# Designing a nanobody against an ABM domain-containing protein

The target is an ABM domain-containing protein: MAKYALYAELKPKPGKEAEIEAFLKQGAEMAKDEKGTVTWYGFKEDNGTYGVFDTFDDEAGRDAHLNGEIAKALFAVADEYFSEAPKIHKIALLAEKL

The starting nanobody, numbered sequentially along its chain: QVQLVESGGGMVQPGGSLRLSCAASGFTFSDYYMSWVRRAPGKGPEWVSDINQDGSDIWYADSVKGRFTISRDNAKNTLYLQMNSLKPEDTALYYCARRSGDDGYMRVHWGQGTQVTVSS

Every structure and every change in binding described here is computed rather than measured.

## Trial 1

What does V108->S, in the binder's CDR3, do?

It gives a poorer predicted binder. V108 rests against target F75, and the serine variant cannot be placed reliably on the target. The starting design may depend on that hydrophobic contact, and it remains the baseline.

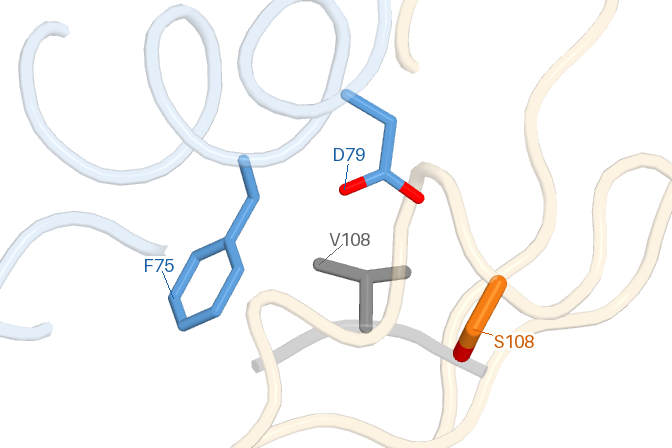
V108->S overlaid on the baseline pose near target F75 and D79, with the old side chain gray, the new one orange and target residues blue. The close-ups each come from a single predicted structure, whose polar contacts are dashed; the description keeps to bonds found in a majority of the models.

## Trial 2

How does the CDR3 pair Y105->T/R107->N fare?

The variant is a far poorer predicted binder. In the baseline, Y105 lies against target A85 and K87, while R107 grazes A85. No dependable binding arrangement emerges afterward. Losing the broad aromatic ring is a plausible cause, but neither mutation is tested alone.

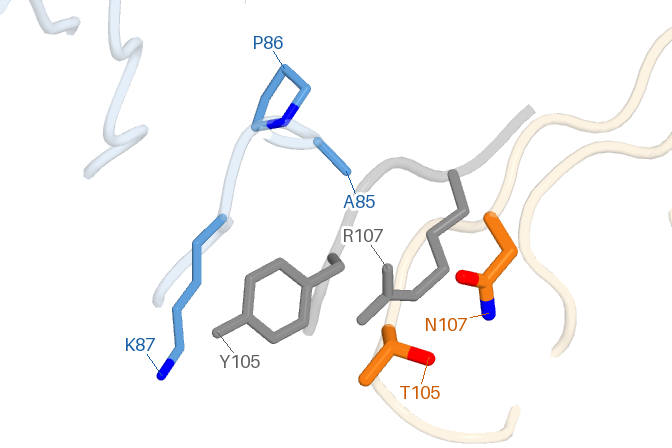
Y105->T/R107->N overlaid on the baseline pose, with target A85, P86 and K87.

## Trial 3

What follows from R99->V/Y105->D, both in CDR3?

A far poorer predicted binder results, with no clear placement on the target. R99 lies against target F75, although close to the like charge of target K72, and Y105 covers target A85 and K87. Both replacements are shorter and may fail to reach those surfaces.

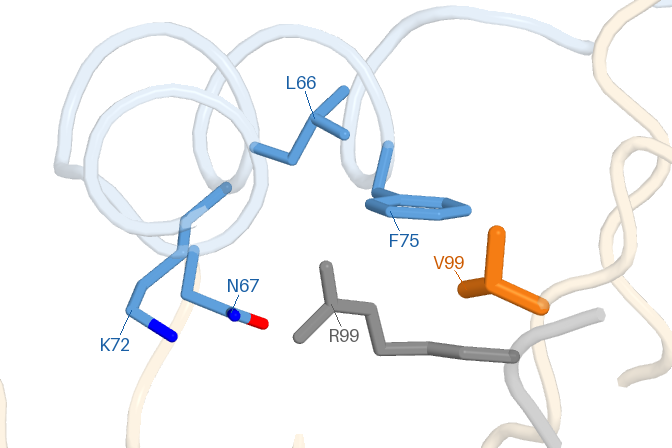
R99->V overlaid on the baseline pose, with target L66, N67, K72 and F75.

## Trial 4

What happens with G101->I/R107->K in CDR3?

This is a better predicted binder, and both mutations enter the baseline. G101 has no stable contact, whereas I101 packs against target F75. K107 settles onto target A85, which the arginine only brushes, and binder W47 gains contact with target E69. Extra hydrophobic cover for F75 is an attractive explanation, though either mutation could be responsible.

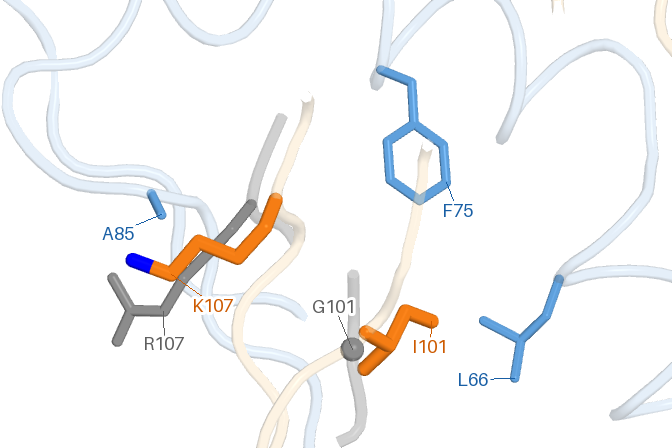
G101->I/R107->K with target L66, F75 and A85.

## Trial 5

How does Q53->D/V108->S, spanning CDR2 and CDR3, compare with the baseline?

It is a better predicted binder, and both mutations are carried forward. Binder position 53 makes no lasting contact before or after. S108 only skims target F75 and D79, giving up valine's packing on F75, and binder K107 loosens from target A85.

These contacts do not explain the gain. The contrast with trial 1 could reflect D53, or a loop in which I101 now covers F75 and makes the valine dispensable.

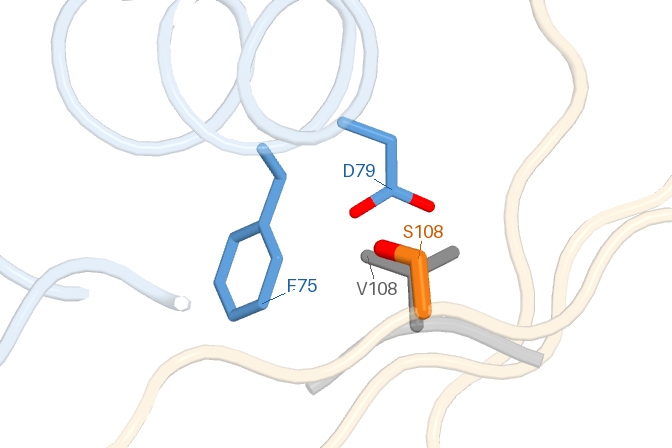
V108->S with target F75 and D79.

## Trial 6

What is the effect of S108->T in CDR3?

The variant is a comparable predicted binder, so the baseline keeps serine. Threonine makes the same glancing contacts with target F75 and D79, while binder K107 regains its packing on target A85. Either small hydroxyl side chain seems acceptable here.

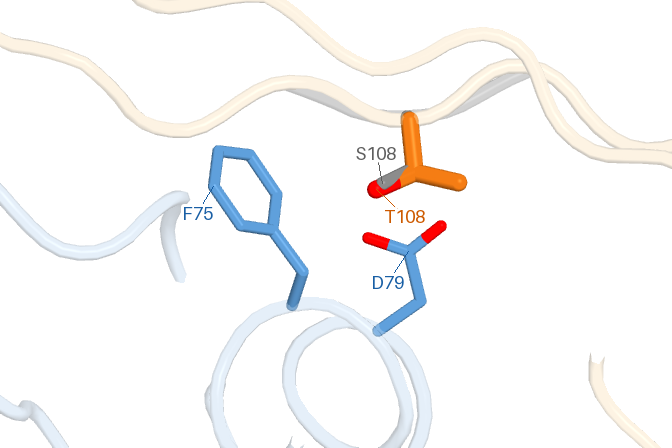
S108->T beside target F75 and D79.

## Trial 7

What comes of the CDR3 mutations R99->S/M106->F?

They make a far poorer predicted binder, whose position on the target is uncertain. Baseline R99 packs against target K72 and F75 and hydrogen-bonds to the K72 backbone. M106 nestles among target L74, F75, P86 and I88, with a main-chain hydrogen bond to P86. Altering both probably disturbs the fit around F75.

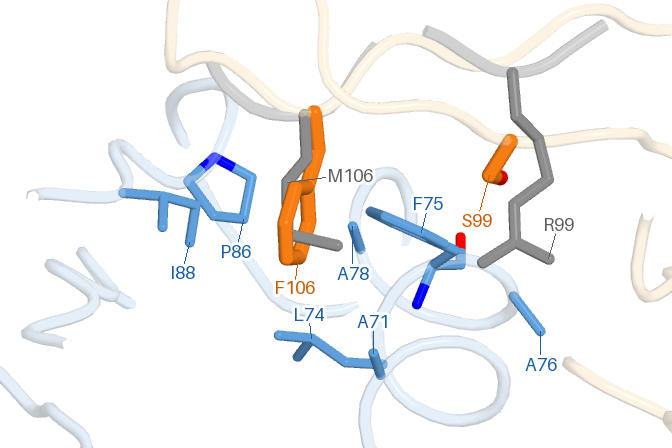
R99->S/M106->F with target residues including L74, F75, P86 and I88.

## Trial 8

How does the design respond to G104->R in CDR3?

It becomes a far poorer predicted binder. G104 forms a backbone-to-backbone hydrogen bond with I88, in a target strand, and the arginine variant yields no trustworthy complex. Such a close approach may require glycine's small size or its backbone flexibility.

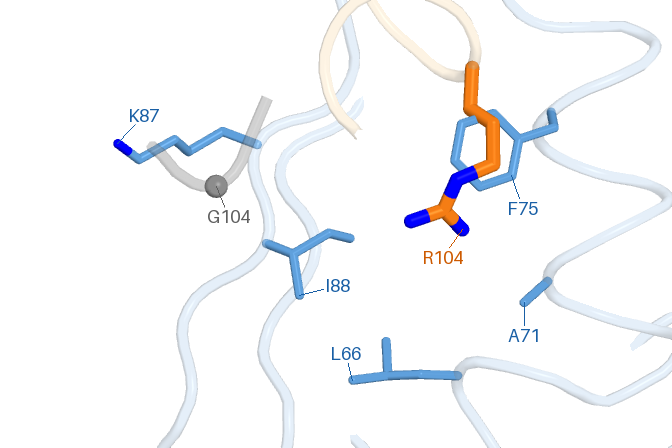
G104->R overlaid on the baseline pose, with target residues including F75, K87 and I88.

## Trial 9

What does Y33->R/R99->Y, in CDR1 and CDR3, produce?

The result is a poorer predicted binder. R33 hydrogen-bonds to target N67, which Y33 only grazes, but brings positive charge near target K72. Y99 still packs against target F75, now joined by binder A97 and S108, yet loses arginine's packing and backbone hydrogen bond with K72. The changes around K72 may outweigh the new contacts.

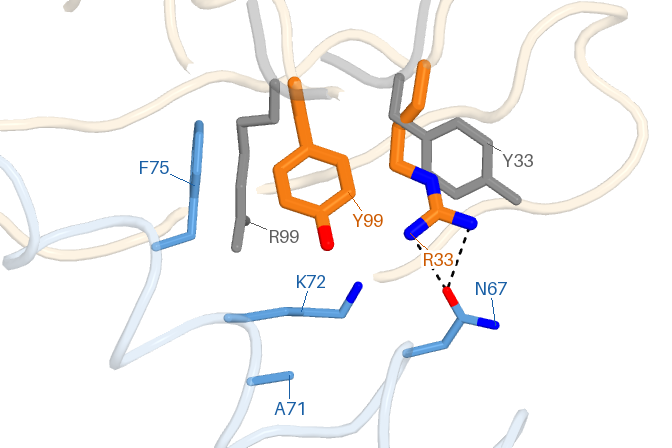
Y33->R/R99->Y with target N67, A71, K72 and F75.

## Trial 10

Where does D103->F/S108->V, in CDR3, leave the design?

It is a poorer predicted binder. The backbone hydrogen bond between D103 and target K87 gives way to a faint contact from F103. V108 restores packing on target F75, as binder K107 does on target A85. The lost bond may matter more, though the mutations' effects cannot be separated.

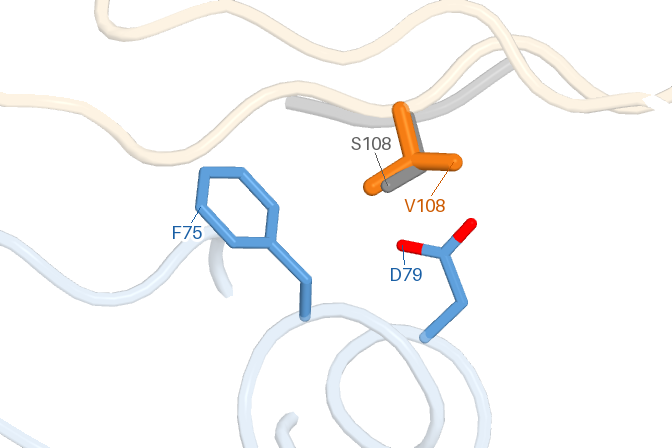
S108->V with target F75 and D79.

## Trial 11

How does M34->I/M106->F, in CDR1 and CDR3, turn out?

The pair yields a poorer predicted binder. Binder position 34 has no steady contact either way. F106 retains methionine's contacts with target L74, F75, P86 and I88, including the backbone bond, and binder K107 gains packing on target A85. The contacts leave the decline unexplained.

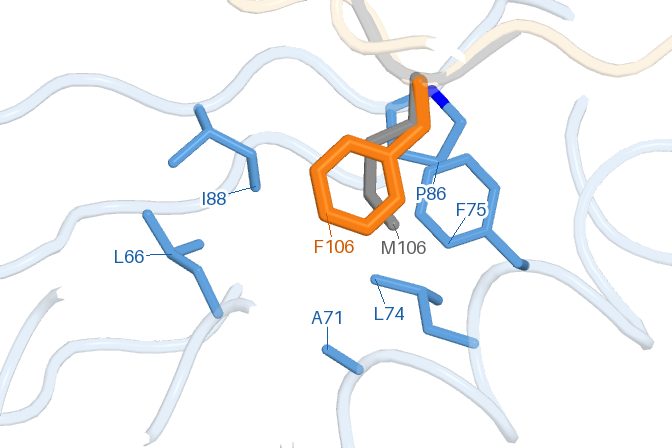
M106->F with target L66, A71, L74, F75, P86 and I88.

## Trial 12

What happens when CDR3 takes D103->S/M106->W?

A poorer predicted binder emerges. S103 loses the hydrogen bond to target K87. W106 keeps its backbone bond to target P86 and still touches F75 and I88, but its other packing shifts from target L74 and P86 to L66 and A71. Binder S108 gains a hydrogen bond to target D79. Either the bulky ring's altered fit or the missing K87 bond could account for the decline.

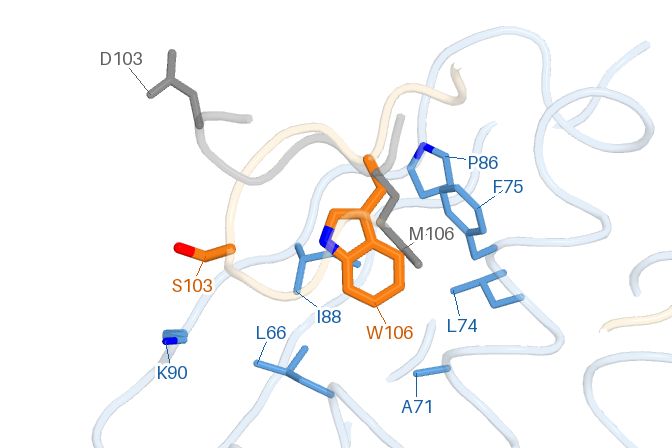
D103->S/M106->W with target residues including L66, A71, F75 and I88.

## Trial 13

What does G104->Y do in CDR3?

It produces a far poorer predicted binder. Glycine's main chain pairs with target I88, whereas the tyrosine variant finds no convincing placement. Since arginine and tyrosine fare alike despite their different chemistry, the likely problem is bulk or backbone geometry.

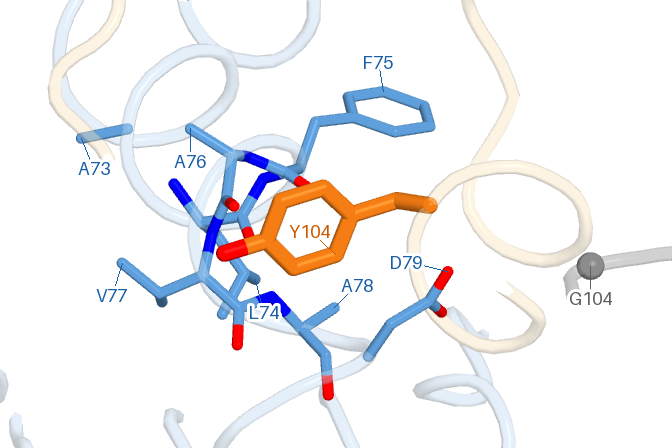
G104->Y overlaid on the baseline pose, with target residues A73 through D79.

## Trial 14

How does R99->Q/S108->L in CDR3 compare?

This variant is a poorer predicted binder. Q99 and L108 both pack against target F75, but glutamine lacks arginine's packing and backbone hydrogen bond with target K72. Removing the like-charge pairing with K72 apparently does not offset that loss, the larger leucine, or both.

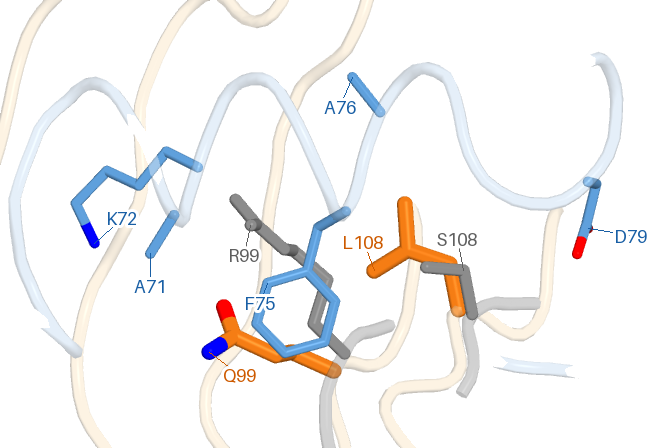
R99->Q/S108->L with target A71, K72, F75, A76 and D79.

## Trial 15

What results from Y33->T/K107->F, in CDR1 and CDR3?

The design is a far poorer predicted binder, with no well-defined complex. In the baseline, Y33 only brushes target N67, and K107 lightly touches target F75 and A85. Such marginal contacts do not account for so large a drop.

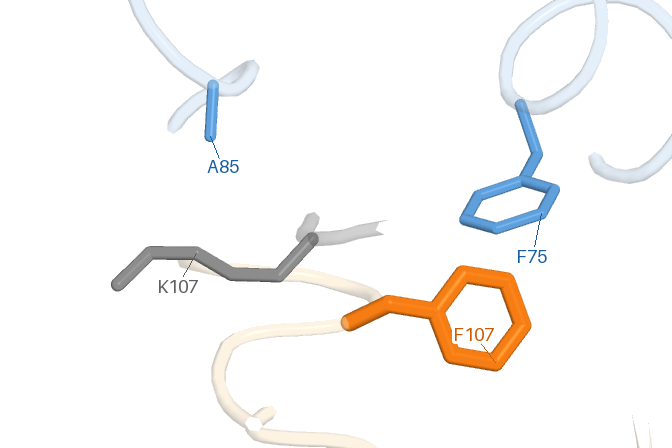
K107->F with target F75 and A85.

## Trial 16

What is the effect of Y33->E in CDR1?

It makes a better predicted binder and joins the baseline. A passing contact with target N67 is replaced by a salt bridge to target K72, and binder K107 packs against target A85 again. K72 already pairs with binder D50 but also lies near binder R99, so another carboxylate plausibly improves the local charge balance.

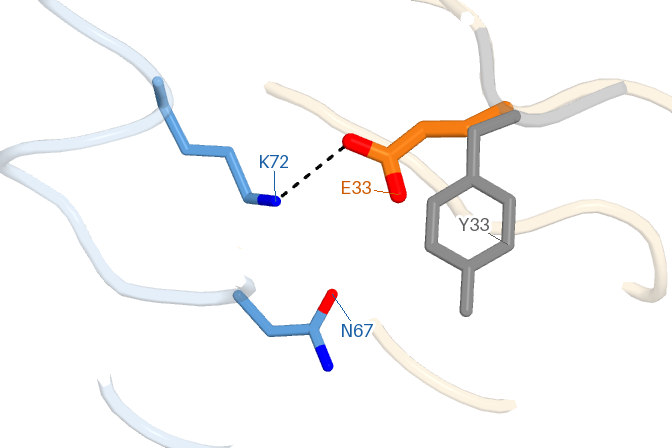
Y33->E with target N67 and K72.

## Trial 17

How does E33->Y/M106->F, in CDR1 and CDR3, fare?

Together they give a far poorer predicted binder. Y33 trades the salt bridge with target K72 for a light touch on N67, and the bridge from binder K65 to target E69 also disappears. F106 keeps methionine's contacts. The lost charge pairs probably contribute, although every variant carrying F106 has declined.

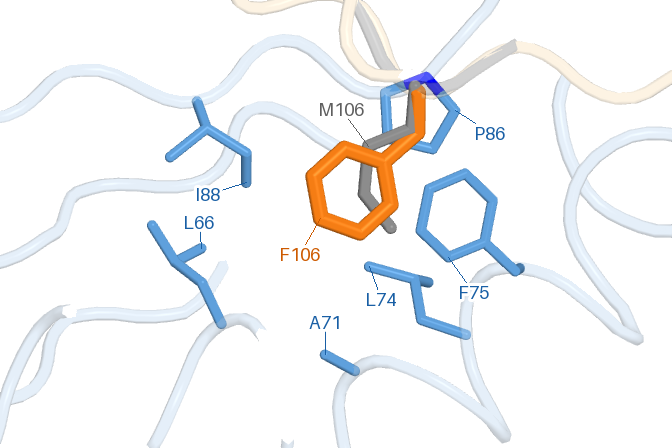
M106->F among target L66, A71, L74, F75, P86 and I88.

## Trial 18

What follows from E33->R/R99->K, in CDR1 and CDR3?

The outcome is a far poorer predicted binder. R33 hydrogen-bonds to target N67 but confronts target K72 with a like charge in place of a salt bridge. K99 keeps contact with target F75 without bonding to the K72 backbone. Binder W59 also loses its bond to the N67 backbone, and binder K65 its bridge to target E69. Charge reversal is a likely contributor, though it is not isolated.

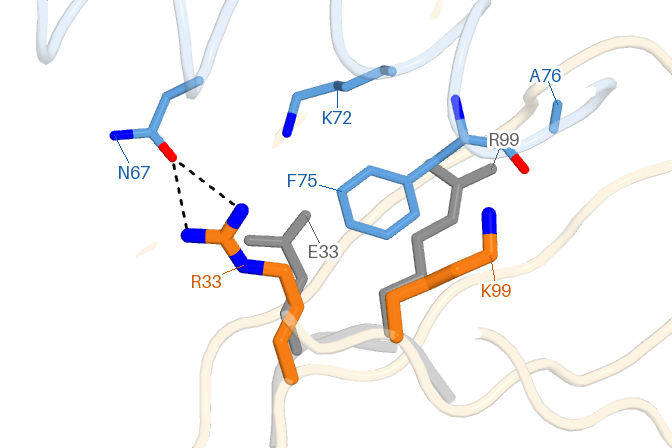
E33->R/R99->K with target N67, K72, F75 and A76.

## Trial 19

What does S108->L do on its own in CDR3?

It leaves a far poorer predicted binder. Leucine packs against target F75, where serine only skims F75 and D79. Meanwhile, binder R99 moves its hydrogen bond from the backbone of target K72 to that of L66 and sits near K72's positive charge, while binder W59 gains packing on target N67. Leucine's bulk may rearrange its neighbors at a cost greater than the added contact repays.

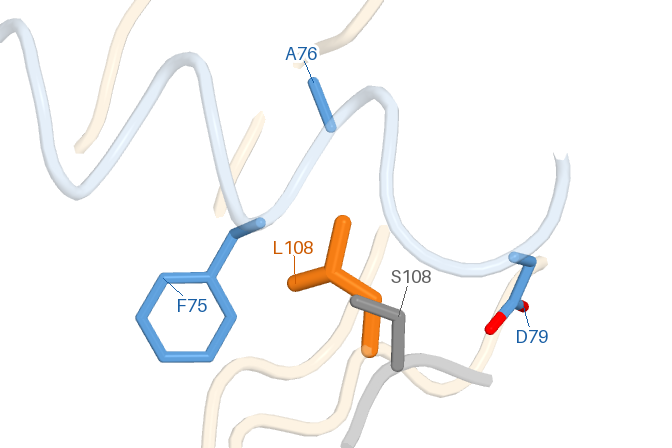
S108->L with target F75, A76 and D79.

## What the target wants from a binder

The best design comes from trial 16. It carries Y33->E/Q53->D/G101->I/R107->K/V108->S and is a far better predicted binder than the start, with a confidently modelled interface.

Its sequence: QVQLVESGGGMVQPGGSLRLSCAASGFTFSDYEMSWVRRAPGKGPEWVSDINDDGSDIWYADSVKGRFTISRDNAKNTLYLQMNSLKPEDTALYYCARRSIDDGYMKSHWGQGTQVTVSS

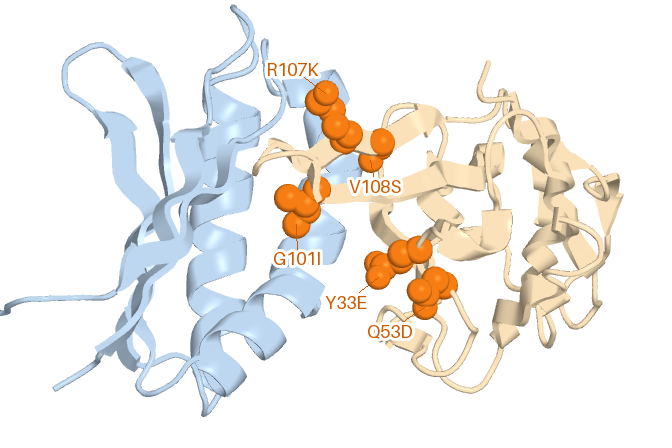
The final complex, with the target pale blue, the binder pale orange and side chains that differ from the start as orange spheres.

Around target K72, the predictions favor acidic partners at binder positions 33 and 50, with W47 and W59 packing alongside. Around target F75, they favor cover from binder I101, M106 and R99, the last also bonding to the K72 backbone. Along target A85 to I88, they favor keeping binder D103, G104, Y105 and K107, which combine backbone hydrogen bonds with side-chain packing.

The framework adds contacts that no trial tests directly. Binder R39 and K65 form salt bridges with target E80 and E69, respectively. Binder V37, P45 and W110 lie against the target helix, with W110 hydrogen-bonding to D79.

The predictions most clearly disfavor large side chains at binder position 104 and leucine at 108, where a small serine or threonine suits the later designs. On the less certain evidence of paired mutations, they also favor avoiding positive charge at 33, aromatic rings at 106 and replacements for R99 or Y105.